Substitutions in a minibinder against bacterial methylmalonyl-CoA epimerase

The target is a bacterial methylmalonyl-CoA epimerase: MDVTRIDQIAIAVHDLDDALEFYERAFGLTPEYRERVDSDGVEEAMLNVGGVYIQLLQATRDDSPIARYLAKNGPGLHHLGFGVDSVSGALEHLRDEGVALIDEAPRPGGGGHTVAFVHPKGTGGVLVELVEDPGESDANGH

The starting binder is: MGRSSPRYQARVLLADFLREELRELRALAAREGLDRADVAVMLLDAGKEFVRENGITVLTPLDIYWFMDDVMDGEEEEFLEAIA

All structures and binding outcomes here are predictions from a modeled interface, not measurements.

The variant with Ile83 to Arg, in binder helix 4, is predicted to associate far less readily than the starting design, which remains the reference (the best design so far). Ile83 rests against target Asp62 and Asp63. Arginine hydrogen-bonds to the Asp62 backbone but loses Asp63, and forms no salt bridge despite its acidic neighbors.

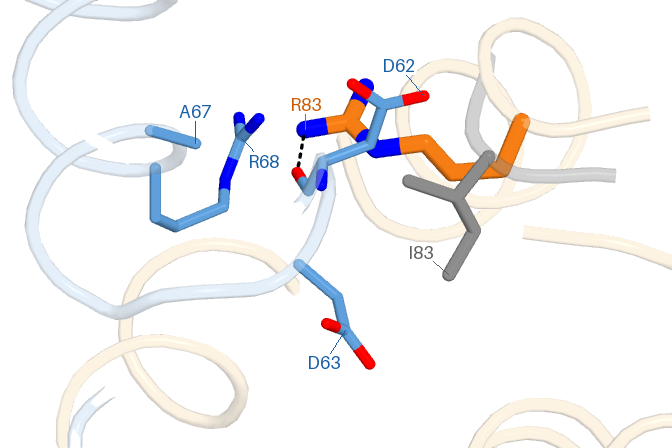
Ile83 to Arg, with the old side chain gray, the new one orange, and target Asp62, Asp63, Ala67 and Arg68 blue. Throughout, dashed lines are the polar contacts of just the one model drawn; some don't hold up in repeat predictions, and the text doesn't count them.

If Glu75 to Tyr is introduced in helix 4, binding is expected to weaken sharply. The glutamate forms salt bridges with target Arg68 and Lys72, whereas neutral tyrosine finds no lasting partner. Binder Arg7 and Trp66 gain contacts, but these apparently cannot replace the charge pairing.

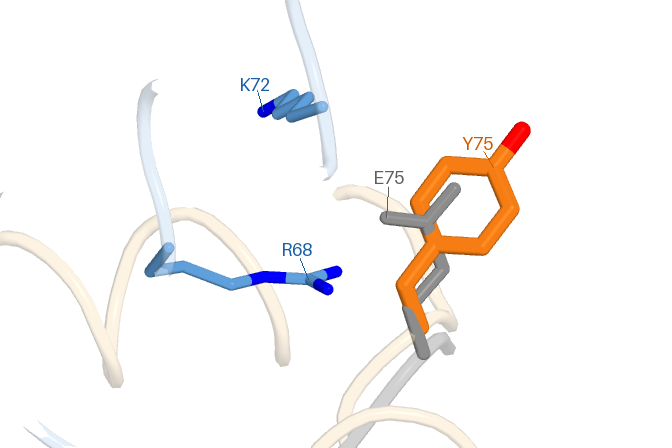
Glu75 to Tyr, with target Arg68 and Lys72.

For Asp73 to Ile in helix 3, predicted binding deteriorates greatly relative to the reference. The aspartate only grazes target Lys72, and the variant cannot be placed reliably on the target. Losing negative charge near that lysine may matter, but the contacts do not explain so large an effect.

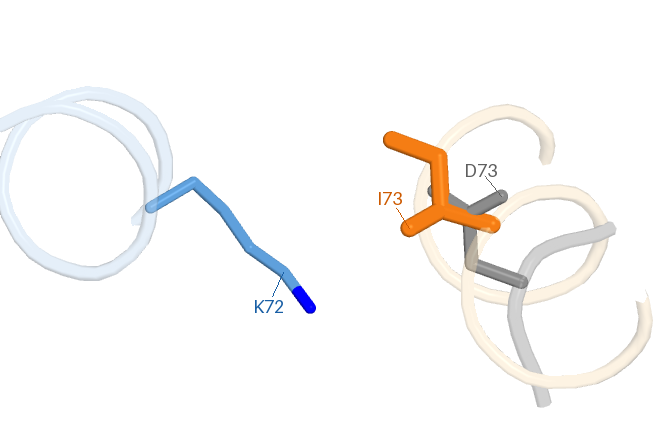
Asp73 to Ile, beside target Lys72.

Calculations indicate that Tyr65 to Lys, also in helix 3, strongly disfavors complex formation. The tyrosine lies against target Ile102, His119 and Pro120, while lysine yields no dependable bound arrangement. A flexible, charged side chain is probably a poor replacement for a ring on this largely nonpolar patch.

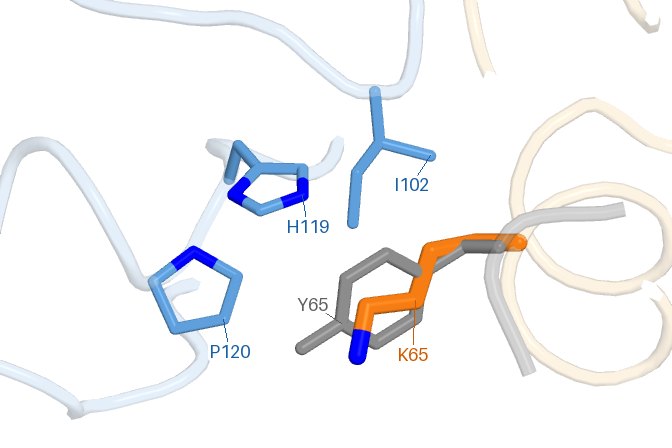
Tyr65 to Lys, with target Ile102, His119 and Pro120.

The Ile83 to His variant is modeled to associate much less readily than the reference. Histidine touches and hydrogen-bonds to target Asp62 but gives up target Asp63. Binder Arg11 also loses its hold on that aspartate, salt bridge included, so the cost may extend beyond the substituted position.

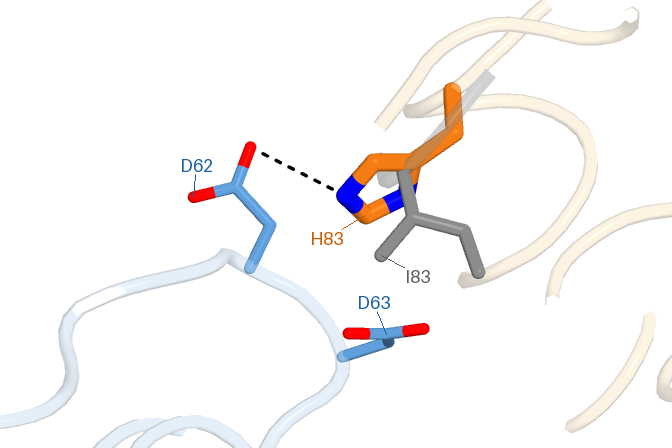
Ile83 to His, near target Asp62 and Asp63.

If Lys48 to Arg is made in helix 2, predicted binding stays about the same. Both residues hydrogen-bond to the backbone of target Leu101 and Ile102 and form a salt bridge with target Glu104. Arginine's extra packing against Glu104 brings no evident benefit, and the reference keeps lysine.

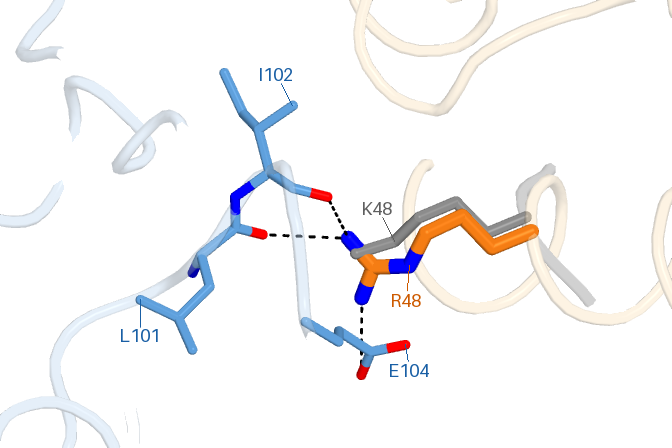
Lys48 to Arg, with target Leu101, Ile102 and Glu104.

With binder Asp63 to Glu in helix 3, computed binding improves. The aspartate hardly reaches target Arg61, Asp63 and Pro65. Glutamate, one methylene longer, forms a salt bridge with Arg61 and packs against Pro65, which seems to outweigh its proximity to the target's negatively charged Asp63. This variant becomes the reference.

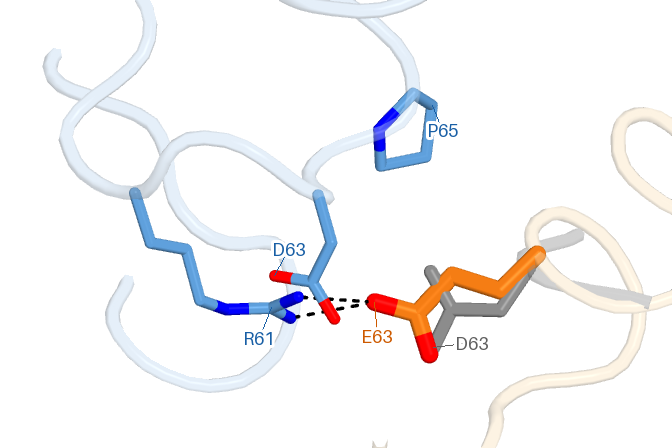
Binder Asp63 to Glu, with target Arg61, Asp63 and Pro65.

On the new reference, calculations indicate that Ile83 to Arg strongly disfavors the complex again. Isoleucine still contacts target Asp62 and Asp63, but this time arginine leaves the binder's placement uncertain. Together with the histidine result, this suggests that nonpolar packing matters more here than polar bonding.

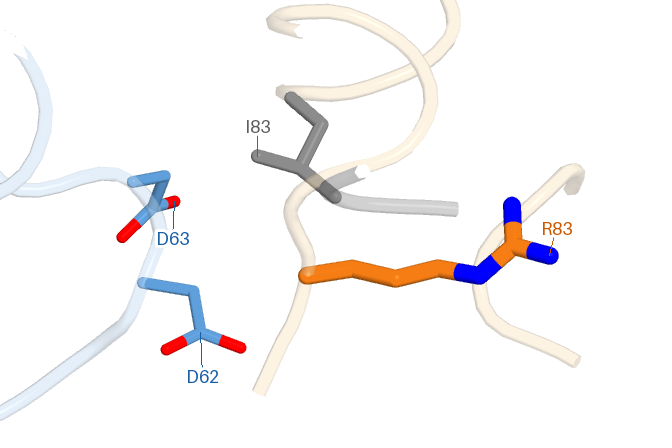
Ile83 to Arg, beside target Asp62 and Asp63.

The Leu44 to Phe variant, in helix 2, is predicted to associate less readily than the reference. Leucine touches target Ile102, and phenylalanine keeps that contact while also reaching target His119. The added contact does not explain the decline, though the rigid ring may fit the space less comfortably.

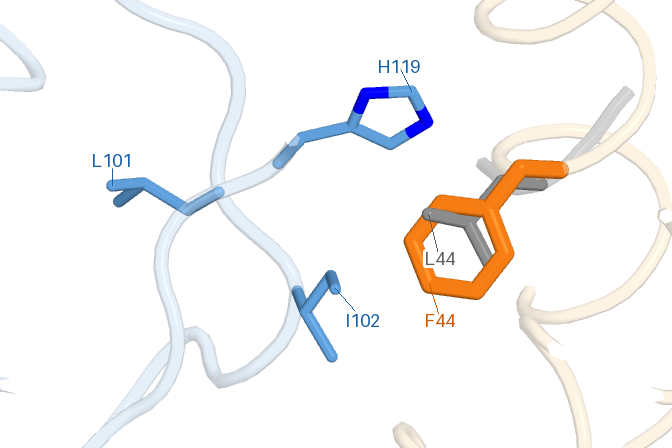
Leu44 to Phe, with target Leu101, Ile102 and His119.

If Arg11 to Tyr is introduced in helix 1, binding is expected to stay roughly level. Arginine meets target Asp63 through packing, a salt bridge and a hydrogen bond to its backbone. Tyrosine packs and hydrogen-bonds there too, which appears sufficient even though binder Arg7 and Ile83 lose some packing. Arg11 stays.

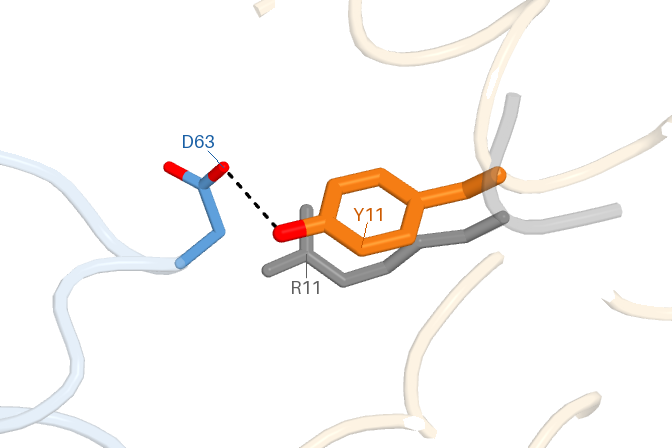
Arg11 to Tyr, beside target Asp63.

For Pro61 to Ile in helix 3, modeled binding deteriorates severely. Proline sits against target Ile102 and Asp103, and isoleucine retains only Ile102. Binder Leu62 also loses target Ile102, and binder Trp66 loses target Arg68, suggesting that proline's compact, constrained ring helps seat this helix.

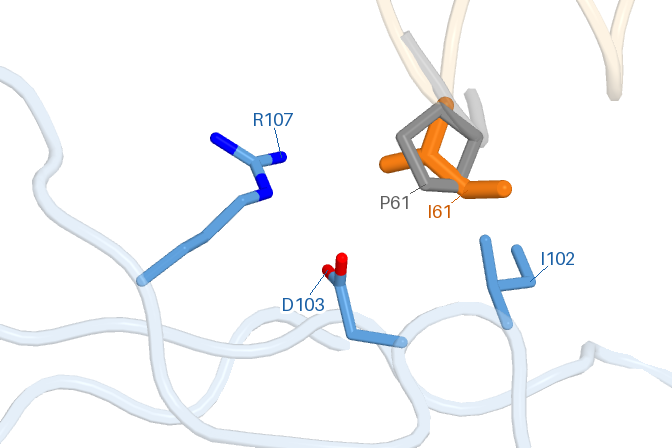
Pro61 to Ile, with target Ile102, Asp103 and Arg107.

Calculations indicate that Tyr65 to Leu disfavors complex formation. Leucine holds on to target Ile102 but not His119 or Pro120, and salt bridges from binder Asp69 and Asp73 to target Lys72 disappear. Hydrophobicity alone seems insufficient without the reach of the tyrosine ring.

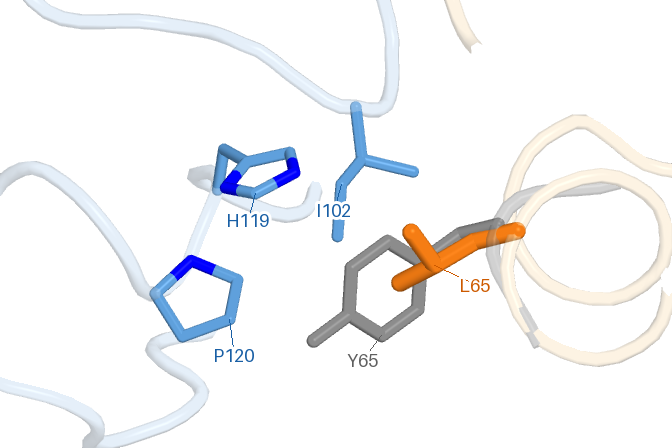
Tyr65 to Leu, with target Ile102, His119 and Pro120.

The Ala40 to Ser variant, in helix 2, is predicted to associate more readily than the reference. Alanine has no persistent target contact, whereas serine's hydroxyl hydrogen-bonds to target His119. Adding a bond with so little bulk plausibly explains the gain, although binder Trp66 loses contact with target Arg68. Ser40 joins Glu63 in the reference.

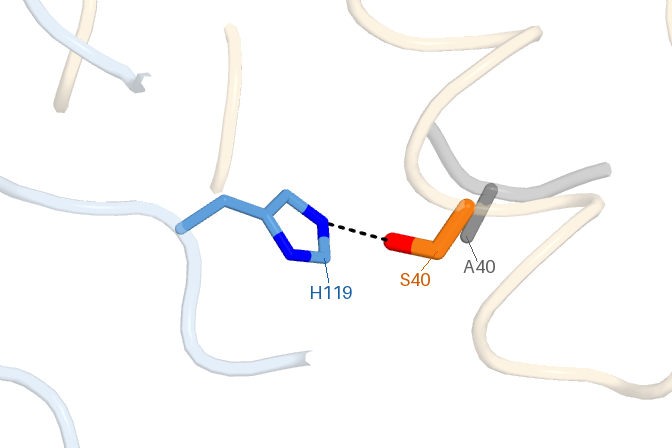
Ala40 to Ser, beside target His119.

If Phe79 to Met is made in helix 4, computed binding changes little. Phenylalanine lies against target Asp63 and Arg68, and methionine keeps only Arg68. Binder Met1, Asp70 and Glu75 also shed contacts, so the tolerance has no obvious explanation. The reference retains Phe79.

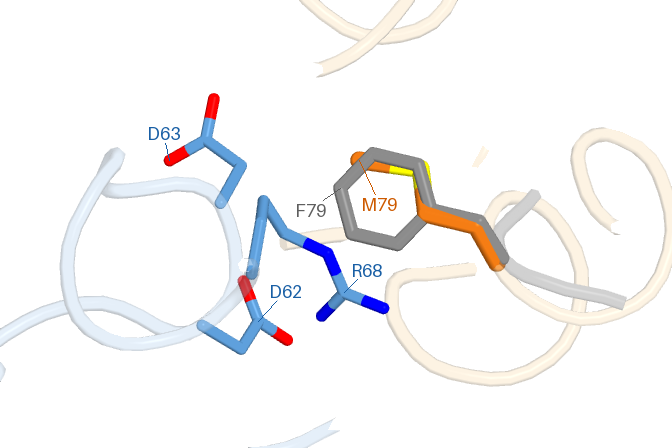
Phe79 to Met, with target Asp62, Asp63 and Arg68.

With Trp66 to Val in helix 3, predicted binding improves over the reference. Tryptophan contacts target Pro65 and Tyr69, while valine contacts Pro65 and Arg68. The smaller nonpolar side chain may let the binder settle more easily against this target helix. Val66 is carried forward with Ser40 and Glu63.

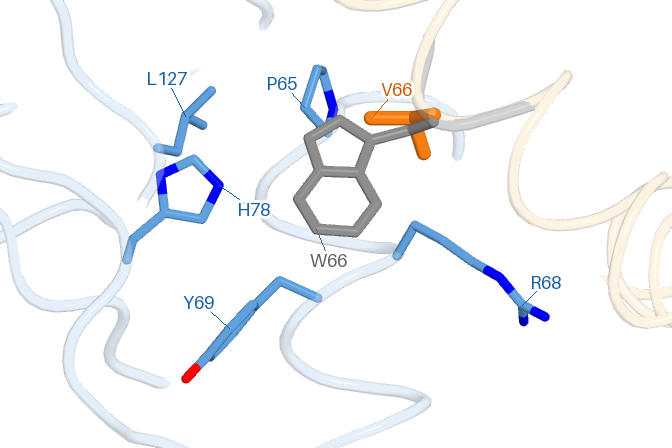
Trp66 to Val, with target Pro65, Arg68, Tyr69, His78 and Leu127.

Calculations indicate that Ser40 to Phe heavily disfavors the complex. The hydrogen bond to target His119 gives way to packing against it. The lost bond probably contributes, and a large ring may also crowd a site that accommodates alanine and serine.

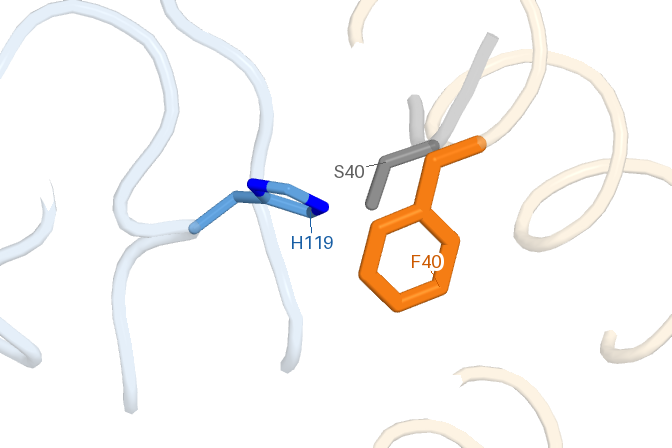
Ser40 to Phe, beside target His119.

The Val41 to Phe variant, in helix 2, is modeled to associate less readily than the reference. Valine nestles among target Ala100, His119 and Lys121. Phenylalanine keeps the first two but loses Lys121, which binder Asp38 now packs against. The compact valine seems the closer match in shape.

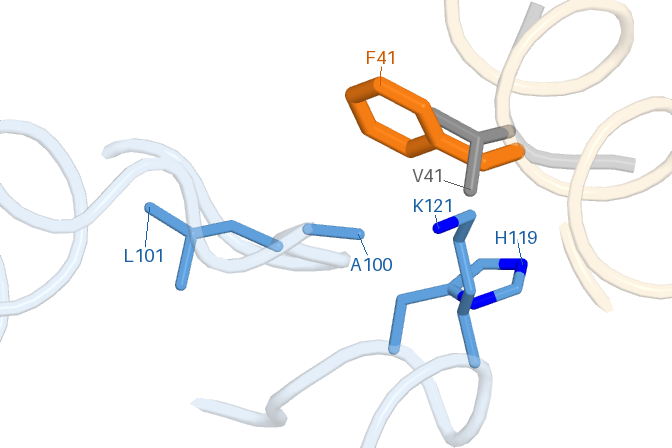
Val41 to Phe, with target Ala100, Leu101, His119 and Lys121.

If Asp38 to Thr is introduced in helix 2, binding is expected to remain about the same. A salt bridge with target Lys121 becomes a hydrogen bond, suggesting that a neutral polar partner is enough for this lysine. The reference keeps Asp38.

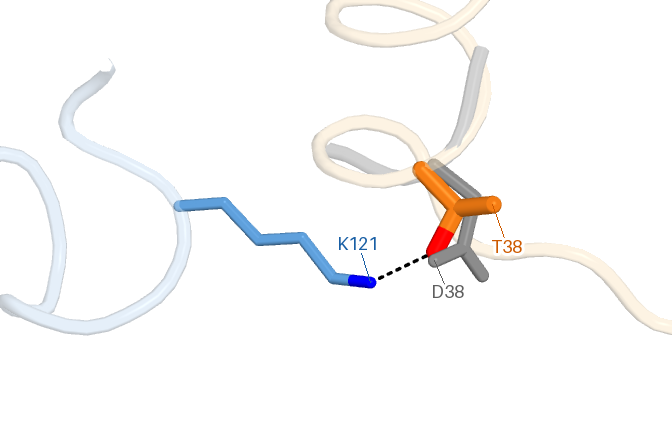
Asp38 to Thr, beside target Lys121.

For Phe79 to Tyr, predicted binding is essentially unchanged. Like methionine, tyrosine keeps target Arg68 and loses target Asp63, and binder Met1 drops its backbone hydrogen bond to target Asp62. Packing on Arg68, common to all three side chains, may be what counts. Phe79 stays.

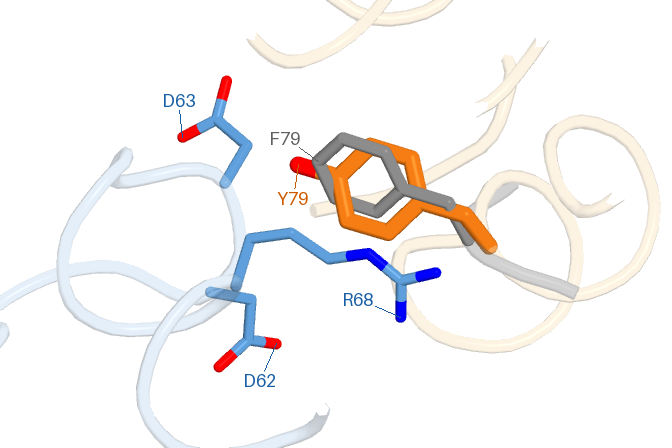
Phe79 to Tyr, with target Asp62, Asp63 and Arg68.

The best design overall combines Ala40 to Ser, Asp63 to Glu and Trp66 to Val, and is predicted to bind far better than the start, with a confidently modeled interface: MGRSSPRYQARVLLADFLREELRELRALAAREGLDRADVSVMLLDAGKEFVRENGITVLTPLEIYVFMDDVMDGEEEEFLEAIA

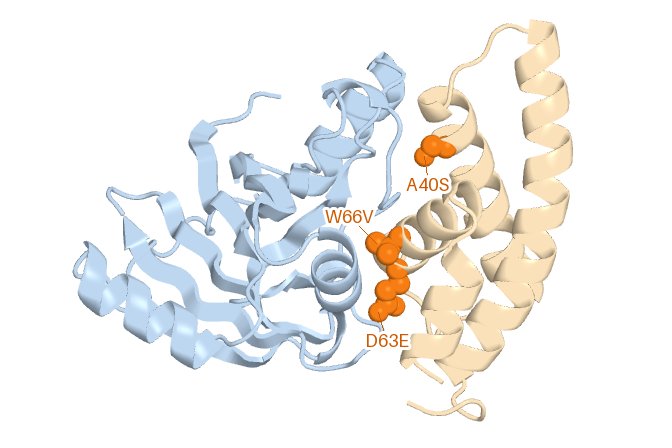
The whole final complex, with the target pale blue, the binder pale orange, and binder Ser40, Glu63 and Val66 as orange spheres.

Against this target, the predictions favor closely fitted packing on the loops around its Ile102 and His119. On the binder, that means proline at 61, a tyrosine ring at 65, and aliphatic Val41 and Leu44. Alongside these, they favor a small hydrogen-bonding serine at 40, and accept lysine or arginine at 48 and aspartate or threonine at 38.

Along the target's stretch from Arg61 to Lys72, the favored binder has Glu63 reaching target Arg61, a compact Val66 against target Pro65, and Glu75 pairing with target Arg68 and Lys72. It also keeps Asp73 and the nonpolar Ile83. Binder positions 11 and 79 are more forgiving, with tyrosine accepted at either and methionine at 79.

The predictions argue against phenylalanine at binder positions 40, 41 and 44, isoleucine at 61, lysine or leucine at 65, hydrophobic replacements for the acids at 73 and 75, and arginine or histidine at 83, however inviting the nearby target aspartates look.